The target was ethyl tert-butyl ether degradation protein EthD, from Pseudomonadota.

Target sequence: MFIRCAFFQGNVKPGMEDAFNRYIRDNLVPLWTRFPGAQEVRVLRQVESDVADPHFGMVLSVRYPSREAIEIALASEVRMKSKEVSKDMIAMFDGTVFHTVFSADEYALPTD

Starting nanobody (VHH), numbered sequentially along the chain: EVQLVESGGGLVQAGGSLRLSCVASGIFANLDFMAWYRQPPGNERDWVATIVRSVTAYADSVKGRFTVSRDNAKNTLYLQMNSLEPEDTATYYCWDVDKNIWGQGTLVTVSS

The predicted pose of the binder on its target:
Amino acid sequence: MFIRCAFFQGNVKPGMEDAFNRYIRDNLVPLWTRFPGAQEVRVLRQVESDVADPHFGMVLSVRYPSREAIEIALASEVRMKSKEVSKDMIAMFDGTVFHTVFSADEYALPTD
Amino acid sequence: EVQLVESGGGLVQAGGSLRLSCVASGIFANLDFMAWYRQPPGNERDWVATIVRSVTAYADSVKGRFTVSRDNAKNTLYLQMNSLEPEDTATYYCWDVDKNIWGQGTLVTVSS
Repeated sequence: MFIRCAFFQGNVKPGMEDAFNRYIRDNLVPLWTRFPGAQEVRVLRQVESDVADPHFGMVLSVRYPSREAIEIALASEVRMKSKEVSKDMIAMFDGTVFHTVFSADEYALPTD
Repeated sequence: EVQLVESGGGLVQAGGSLRLSCVASGIFANLDFMAWYRQPPGNERDWVATIVRSVTAYADSVKGRFTVSRDNAKNTLYLQMNSLEPEDTATYYCWDVDKNIWGQGTLVTVSS
């Protein structure tokens, strides 16, 4: 399986944390969860790190069954809409955004 | 530093065809993640088509009539528009989705 992440390296602008979080919840999560082929959407917020850098103000993580499913999602109308809507979120953020695709293996936990 | 320049717009009668071009320039020009939008007079921009590497997607209103393609050797994105209708009248824009760079637009007028 594959996981595409958007890493928001940096910080939400001072005093904008609540507005940033509300904007994501209300305007972007409804779009991101509708990406075709998406199997799981996670919005991650850094609560601690053992290093000072890099700091990630947010990580968007979306799981897909294949690399082709990622390309279909990225070409979709809902993804185009999400890029348009995300401009206001990015305006509240001081940093850079980059994307990484991971191949991932999942392992069942022991029952005991 | 990346610039996008659209051309090929003009006046055409209903049922006619036009091919729009979008030439990308600059040392980081890349046509892997491109889209076409249109803005009808007095209205907001509407999504038309997207190309992500080899995957294409189209708005329902243009499916079967419009085709997006590119020629990487010429750094050129194309929109072939067939069976044009008066409702297709708009300024057409190309968009580099990941760099968030728009062209200046080219006007298409479809007369009845």

All structures described here were predicted by computer, and each outcome was calculated from the modelled interface rather than measured.

## Variant 1: Trp95Tyr/Asn100Asp

The CDR3 double mutation Trp95Tyr/Asn100Asp was predicted to stabilize the complex relative to the starting nanobody, and this variant became the parent. Binder Trp95 had only grazed target Met80, Lys83 and Glu84, whereas the smaller tyrosine packed against Met80. Binder Asp100, like the asparagine before it, made marginal contact with target Lys87, although it now offered a complementary charge.

Elsewhere, binder Val97 gained a backbone hydrogen bond to target Lys83. Binder Tyr37 exchanged its hydrogen bond and packing with target Glu84 for packing on target Met80, which binder Thr50 no longer reached. A better fit around the methionine may explain the gain, but neither mutation could be credited alone.

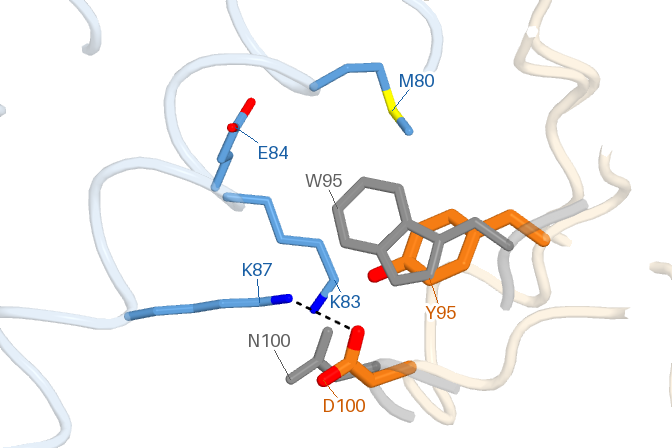
Trp95Tyr/Asn100Asp beside target Met80, Lys83, Glu84 and Lys87, with old side chains in gray, new ones in orange and target residues in blue. The close-ups each come from a single predicted structure, whose polar contacts are dashed; some don't hold up in repeat predictions, and the text doesn't count them.

## Variant 2: Thr50Phe/Val97Asp

Thr50Phe/Val97Asp produced a large predicted loss. In the parent, Thr50 of CDR2 rested on target Ala75, and Val97 of CDR3 packed against target Met80 and Lys83. The variant could not be placed on the target with confidence, so its contacts were unknown. Crowding by the phenyl ring or the cost of putting a carboxylate against methionine could each have contributed.

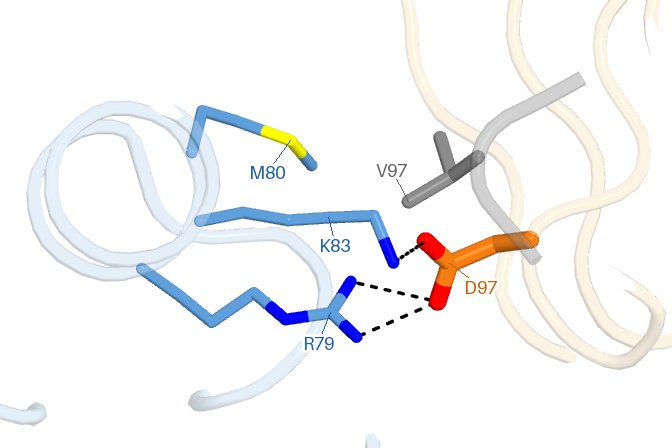
The Val97Asp mutation with target Arg79, Met80 and Lys83.

## Variant 3: Val97Glu

On its own, Val97Glu was predicted to destabilize the complex severely. The parent's valine combined packing on target Met80 and Lys83 with a backbone hydrogen bond to the latter, while glutamate gave no reliable binding mode. An acid might seem a natural partner for lysine, but much of a lysine side chain is hydrocarbon. The site probably suited a compact nonpolar group lying against that stem and the methionine.

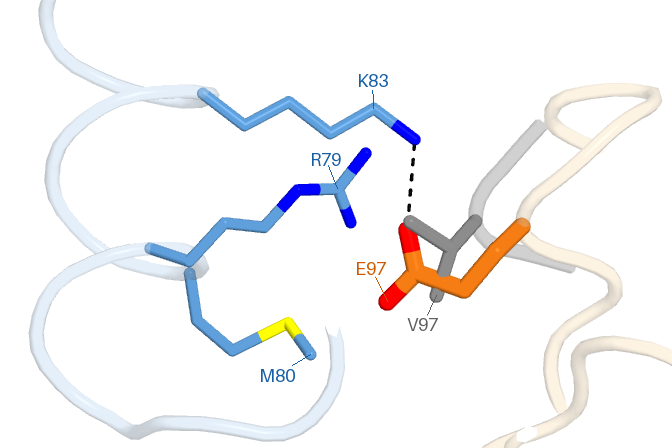
Val97Glu shown with Arg79, Met80 and Lys83 of the target.

## Variant 4: Val55Leu

Val55Leu, in CDR2, came out far behind the parent in the prediction. Valine had packed against target Glu71 and Ile72, and with leucine the position of the nanobody became uncertain. Leucine is also hydrophobic, but it is longer and branches farther from the backbone, which suggested that shape mattered here.

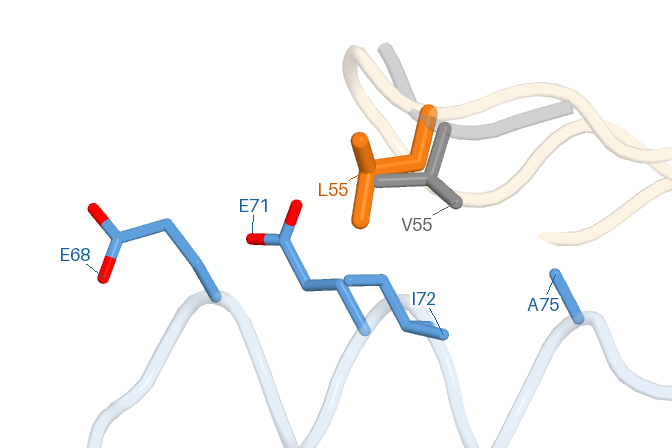
Val55Leu near target Glu68, Glu71, Ile72 and Ala75.

## Variant 5: Arg53Tyr

The CDR2 mutation Arg53Tyr left predicted affinity essentially unchanged, and the parent was retained. Arginine had both packed against target Glu71 and formed a salt bridge with it; tyrosine kept only the packing. The charge pair therefore appeared to be replaceable, perhaps because salt bridges exposed to water often contribute little net stability.

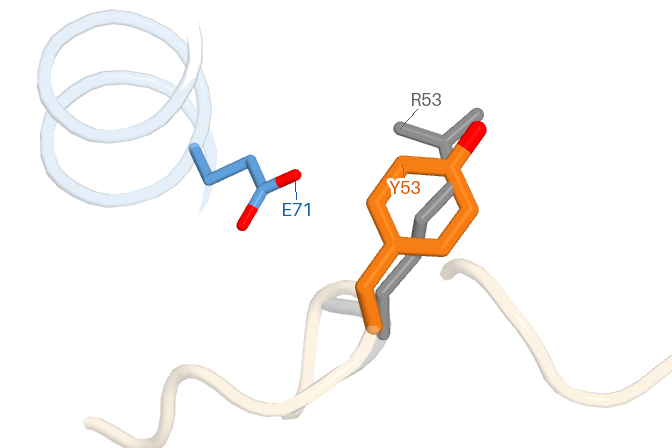
Arg53Tyr alongside target Glu71.

## Variant 6: Ser54Tyr/Asp98Glu

Ser54Tyr/Asp98Glu came out about level with the parent in the prediction and was not carried forward. Neither serine nor tyrosine at CDR2 position 54 made a persistent contact with the target. In CDR3, Asp98 had only brushed target Arg79, and the longer glutamate found no stable partner. The neutral result was consistent with both positions lying at the margin of the interface.

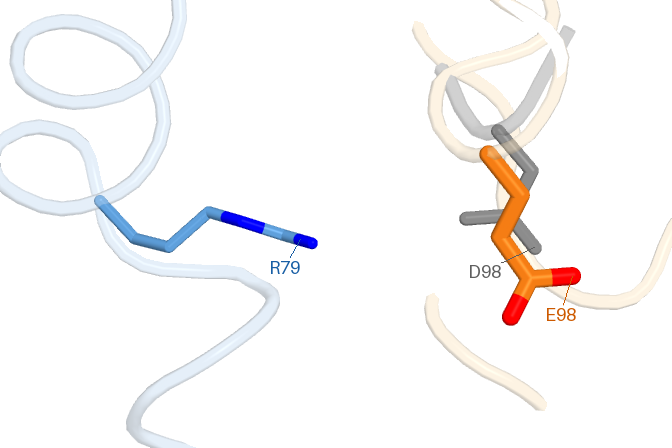
The Asp98Glu mutation and target Arg79.

## Variant 7: Ala57Pro

Ala57Pro was expected to reduce affinity sharply. The methyl group of this CDR2 alanine sat against target Ala75, and no dependable arrangement of the complex emerged with proline. Because proline removes the backbone amide hydrogen and restricts the chain's geometry, it may have distorted this closely fitting stretch of the binder.

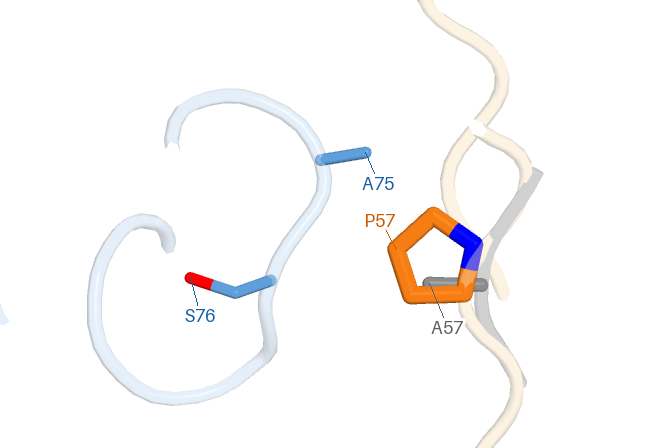
Ala57Pro laid onto the parent's pose, with target Ala75 and Ser76.

## Variant 8: Val55Phe

Val55Phe led to a large predicted loss. The packing of binder Val55 on target Glu71 and Ile72 gave way to a complex too uncertain to interpret. Together with the leucine result, this suggested that extra hydrophobic bulk was a poor substitute for the compact, branched shape of valine.

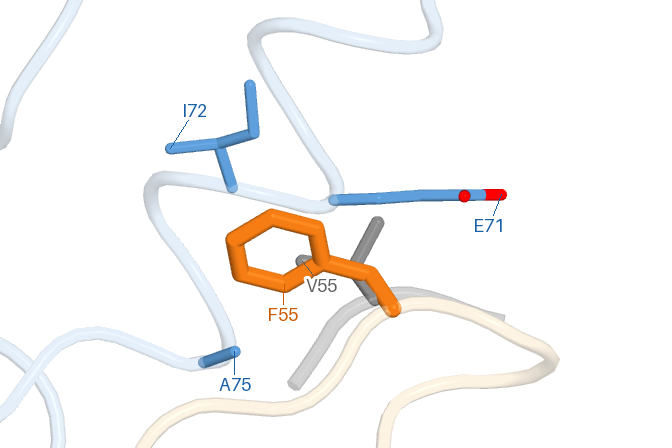
Val55Phe with target Glu71, Ile72 and Ala75.

## Variant 9: Arg53Leu/Asp100Gly

With Arg53Leu/Asp100Gly, the complex was predicted to be strongly destabilized. Binder Arg53 had formed a salt bridge with target Glu71, and binder Asp100 had lightly touched target Lys87; the variant had no well-defined orientation on the target. Since tyrosine had replaced the arginine at no evident cost, loss of the salt bridge alone was an unlikely explanation. A poor fit of leucine or added CDR3 flexibility from glycine remained possible.

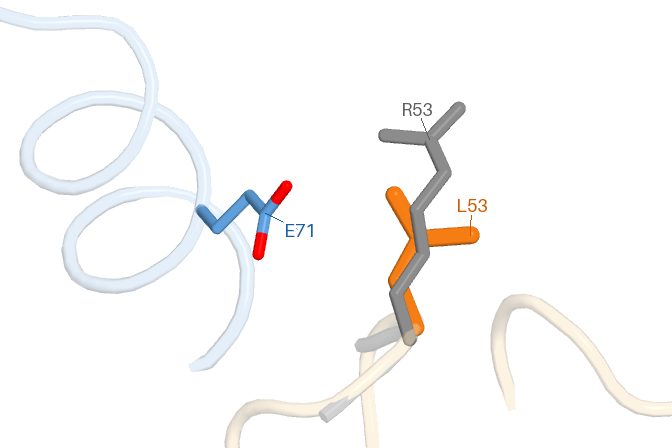
The Arg53Leu mutation next to target Glu71.

## Variant 10: Val52Lys/Val97Asp

Val52Lys/Val97Asp fell far behind in the prediction. In the parent, Val52 of CDR2 lay against target Glu71, Leu74 and Ala75, and Val97 of CDR3 against target Met80 and Lys83. No credible docked structure was obtained for the variant. Both mutations put a charge where a nonpolar side chain had packed, and nearby opposite charges on the target apparently did not compensate. Their separate effects were not resolved.

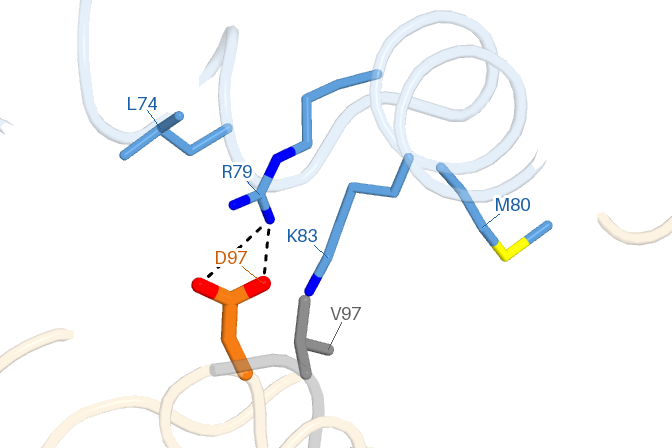
The Val97Asp mutation among target Leu74, Arg79, Met80 and Lys83.

## Variant 11: Thr50Phe

As a single mutation, Thr50Phe was expected to reduce affinity greatly. Threonine had packed on target Ala75, whereas phenylalanine left the binding mode unresolved, plausibly because its rigid ring was too large for the space. This mutation was thus sufficient for a loss like that of variant 2, although that did not show Val97Asp to be harmless.

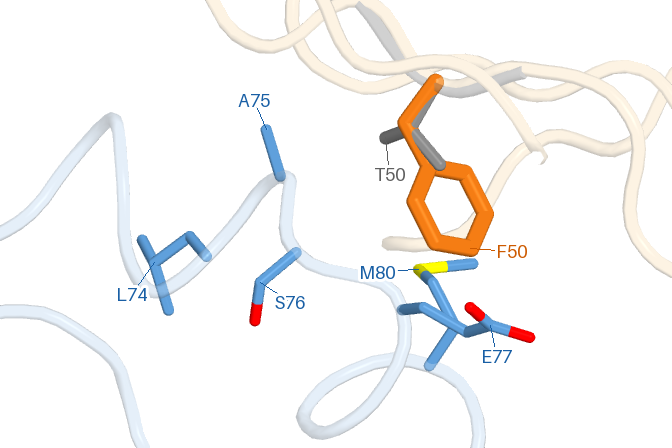
Thr50Phe superimposed on the parent's pose, with target Leu74, Ala75, Ser76, Glu77 and Met80.

## Variant 12: Val55Pro/Asp100Asn

For Val55Pro/Asp100Asn, the predicted loss was large. The variant replaced the valine that packed on target Glu71 and Ile72 and restored the starting asparagine near target Lys87, and its own contacts could not be assigned reliably. The sensitivity of binder position 55 made proline a plausible cause, but removal of the negative charge may also have counted.

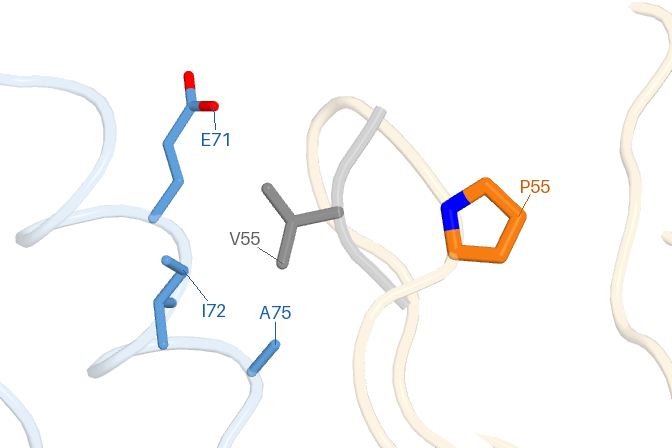
The Val55Pro mutation overlaid on the parent's pose, with target Glu71, Ile72 and Ala75.

## Variant 13: Phe33Tyr

Phe33Tyr, in CDR1, was expected to enhance affinity and was carried into the new parent. Phenylalanine had made no lasting contact with the target. Tyrosine packed against target Leu74 and formed a hydrogen bond to its backbone. The side chains differ only by a hydroxyl group, so the gain probably came from that group reaching a backbone partner and holding the ring against the target helix.

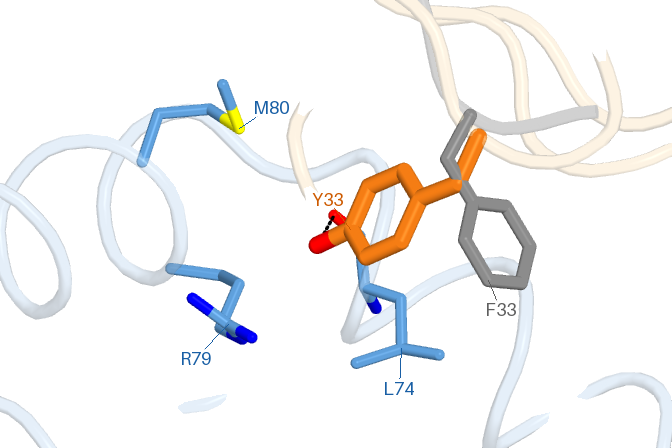
Phe33Tyr with target Leu74, Arg79 and Met80.

## Variant 14: Val97Ile

Val97Ile came out behind the new parent in the prediction. Isoleucine preserved the packing on target Met80 and Lys83, as well as the backbone hydrogen bond to Lys83. However, binder Tyr33 lost both its hydrogen bond and its packing with target Leu74. The extra carbon may have shifted the binder enough to disturb another loop, even though the contacts at the mutated site looked intact.

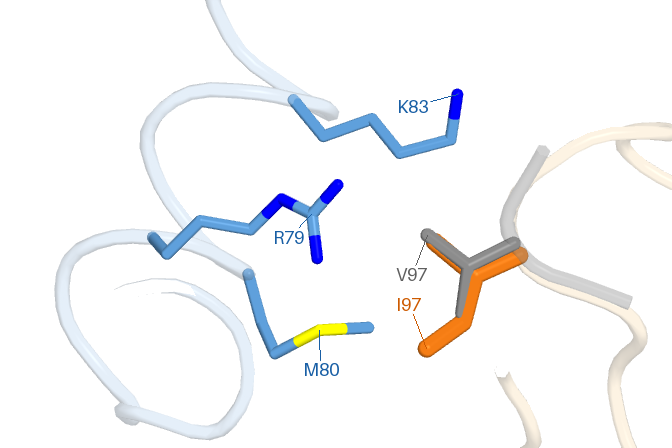
Val97Ile beside target Arg79, Met80 and Lys83.

## Variant 15: Val55Tyr

Val55Tyr was predicted to destabilize the complex. Tyrosine retained the valine's contacts with target Glu71 and Ile72 and also reached target Ala75, so the contacts did not explain the loss. The result nevertheless agreed with the leucine and phenylalanine variants, in which a larger side chain had also fared worse than valine.

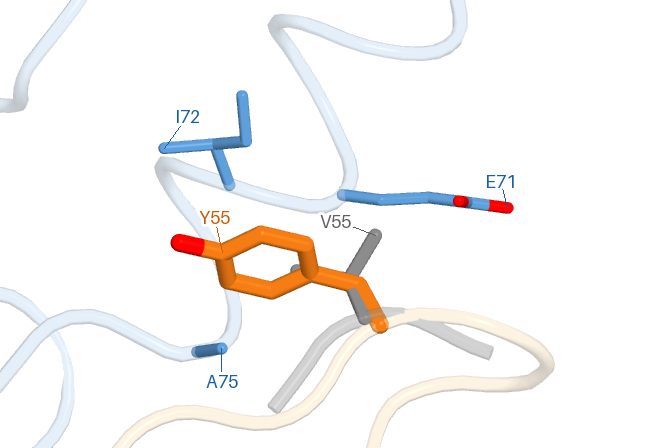
Val55Tyr shown with Glu71, Ile72 and Ala75 of the target.

## Variant 16: Thr50Leu/Arg53Gly

Thr50Leu/Arg53Gly gave a predicted loss. Binder Leu50 kept the contact with target Ala75 and extended to target Met80, while binder Gly53 gave up the salt bridge to target Glu71 and scarcely touched that residue.

The changes spread across the interface. Binder Asp98 gained a salt bridge to target Arg4 and packing on target His99, and binder Val55 traded target Ile72 for Ala75. In the binder framework, Tyr37 lost contact with target Met80, as did Trp47 with target Glu77. The new interactions seemingly did not make up for those lost, but the rearrangement could not be traced to either mutation alone.

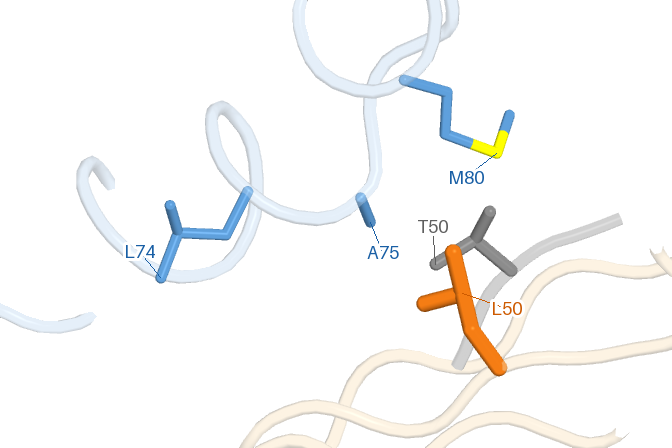
The Thr50Leu mutation with target Leu74, Ala75 and Met80.

## Variant 17: Val52Tyr

Val52Tyr came out ahead in the prediction and became the parent. Valine had packed on target Glu71, Leu74 and Ala75. Tyrosine kept Glu71 and Leu74, while binder Val55 picked up the contact with Ala75. In addition, binder Tyr33 gained a hydrogen bond to target Arg79. The benefit may therefore have been partly indirect, with the aromatic ring lying along the helix and helping other binder side chains into better positions.

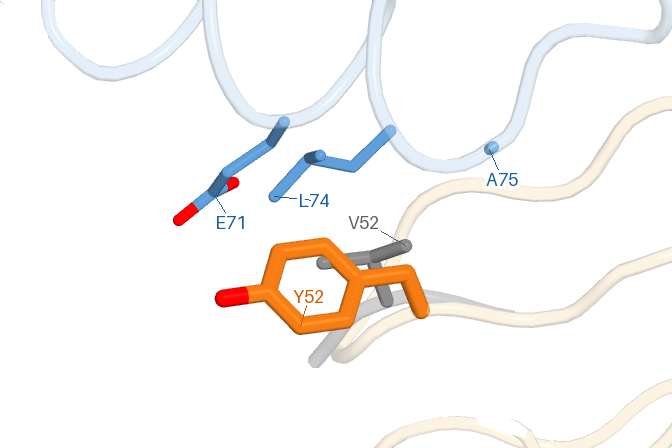
Val52Tyr alongside target Glu71, Leu74 and Ala75.

## Variant 18: Arg53Tyr/Ala57Leu

The CDR2 pair Arg53Tyr/Ala57Leu was expected to reduce affinity. Binder Arg53 had formed a salt bridge with target Glu71 while lying near the like charge of target Arg67; tyrosine made no sustained contact. Binder Leu57 kept the alanine's packing on target Ala75 and added Ser76, but binder Val55 lost its contact with Ala75. The earlier neutrality of Arg53Tyr pointed to the bulk of leucine as a cause, though only tentatively, because that test had used a different parent.

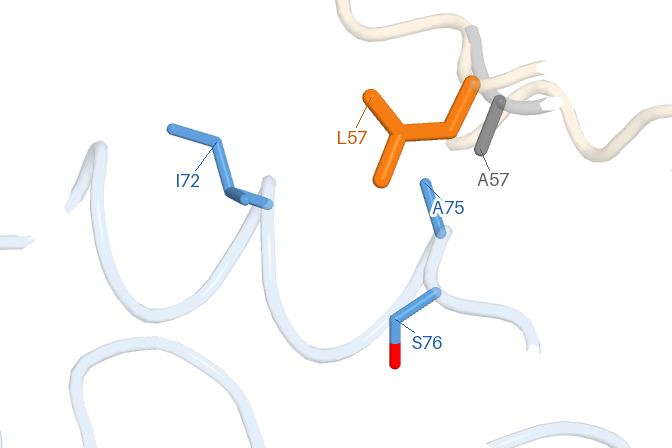
The Ala57Leu mutation near target Ile72, Ala75 and Ser76.

## Variant 19: Tyr33Met/Tyr95Asn

Tyr33Met/Tyr95Asn was predicted to destabilize the complex and was not retained. Binder Met33 still packed on target Leu74 but lacked the tyrosine's hydrogen bonds to the Leu74 backbone and to target Arg79. Binder Asn95 lost the packing that tyrosine had made on target Met80 and Lys83, and the backbone hydrogen bond between binder Val97 and target Lys83 also disappeared. Both the missing hydroxyl at position 33 and the missing ring at position 95 could have contributed.

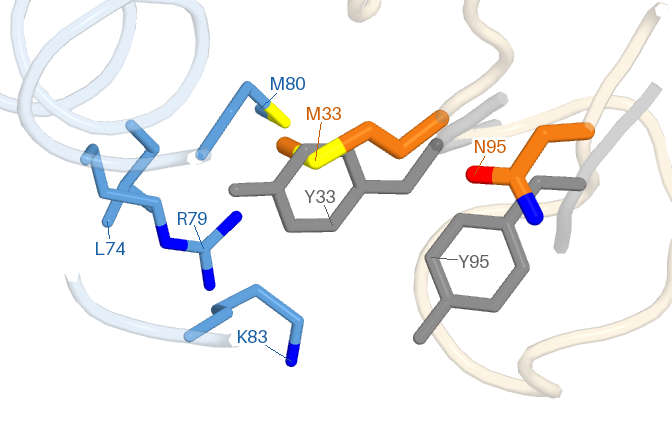
Tyr33Met/Tyr95Asn with target Leu74, Arg79, Met80 and Lys83.

## Final design and target preferences

The best design overall was variant 17, which carried Phe33Tyr/Val52Tyr/Trp95Tyr/Asn100Asp. It came out far ahead of the starting nanobody in the prediction, and its interface was modelled with confidence.

Final sequence: EVQLVESGGGLVQAGGSLRLSCVASGIFANLDYMAWYRQPPGNERDWVATIYRSVTAYADSVKGRFTVSRDNAKNTLYLQMNSLEPEDTATYYCYDVDKDIWGQGTLVTVSS

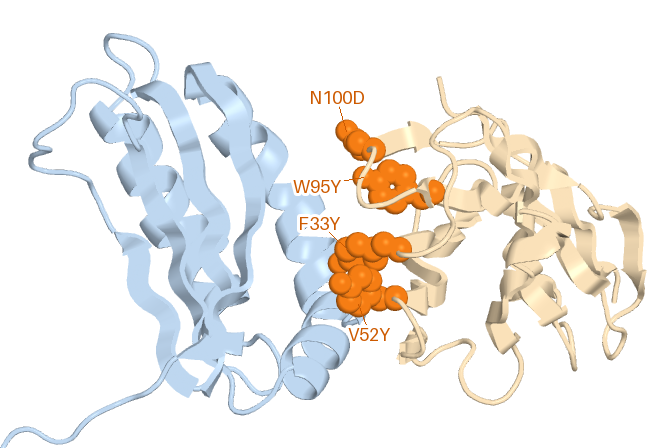
The whole final complex, with the target in pale blue, the binder in pale orange and the side chains that differ from the start as orange spheres.

The predictions favored a binder that covered the helical target surface around Leu74, Ala75, Met80 and Lys83 with a mixture of aromatic and compact side chains. Tyrosine was preferred at binder position 33, where it hydrogen-bonded to the backbone of target Leu74 and to target Arg79, and at position 52, where it packed on target Glu71 and Leu74. Each preference was supported by a single mutation. Binder Tyr95 joined framework Tyr37 and Trp47 around target Met80, and binder Asp100 formed a salt bridge with target Lys87 in the final model, although Tyr95 and Asp100 were shown to help only as a pair.

Among these aromatic residues, the predictions favored keeping the binder's small side chains: Thr50 and Ala57 against target Ala75, Val55 against target Glu71, Ile72 and Ala75, and Val97 against target Met80 and Lys83, with its backbone hydrogen bond intact. There was more latitude at binder positions 54 and 98, and position 53 accepted tyrosine in place of arginine in one parent. The changes to avoid, on this computed evidence, were added bulk at binder positions 50, 55 and 97 and possibly 57, proline in the contacting stretch of CDR2, and an acidic side chain at position 97.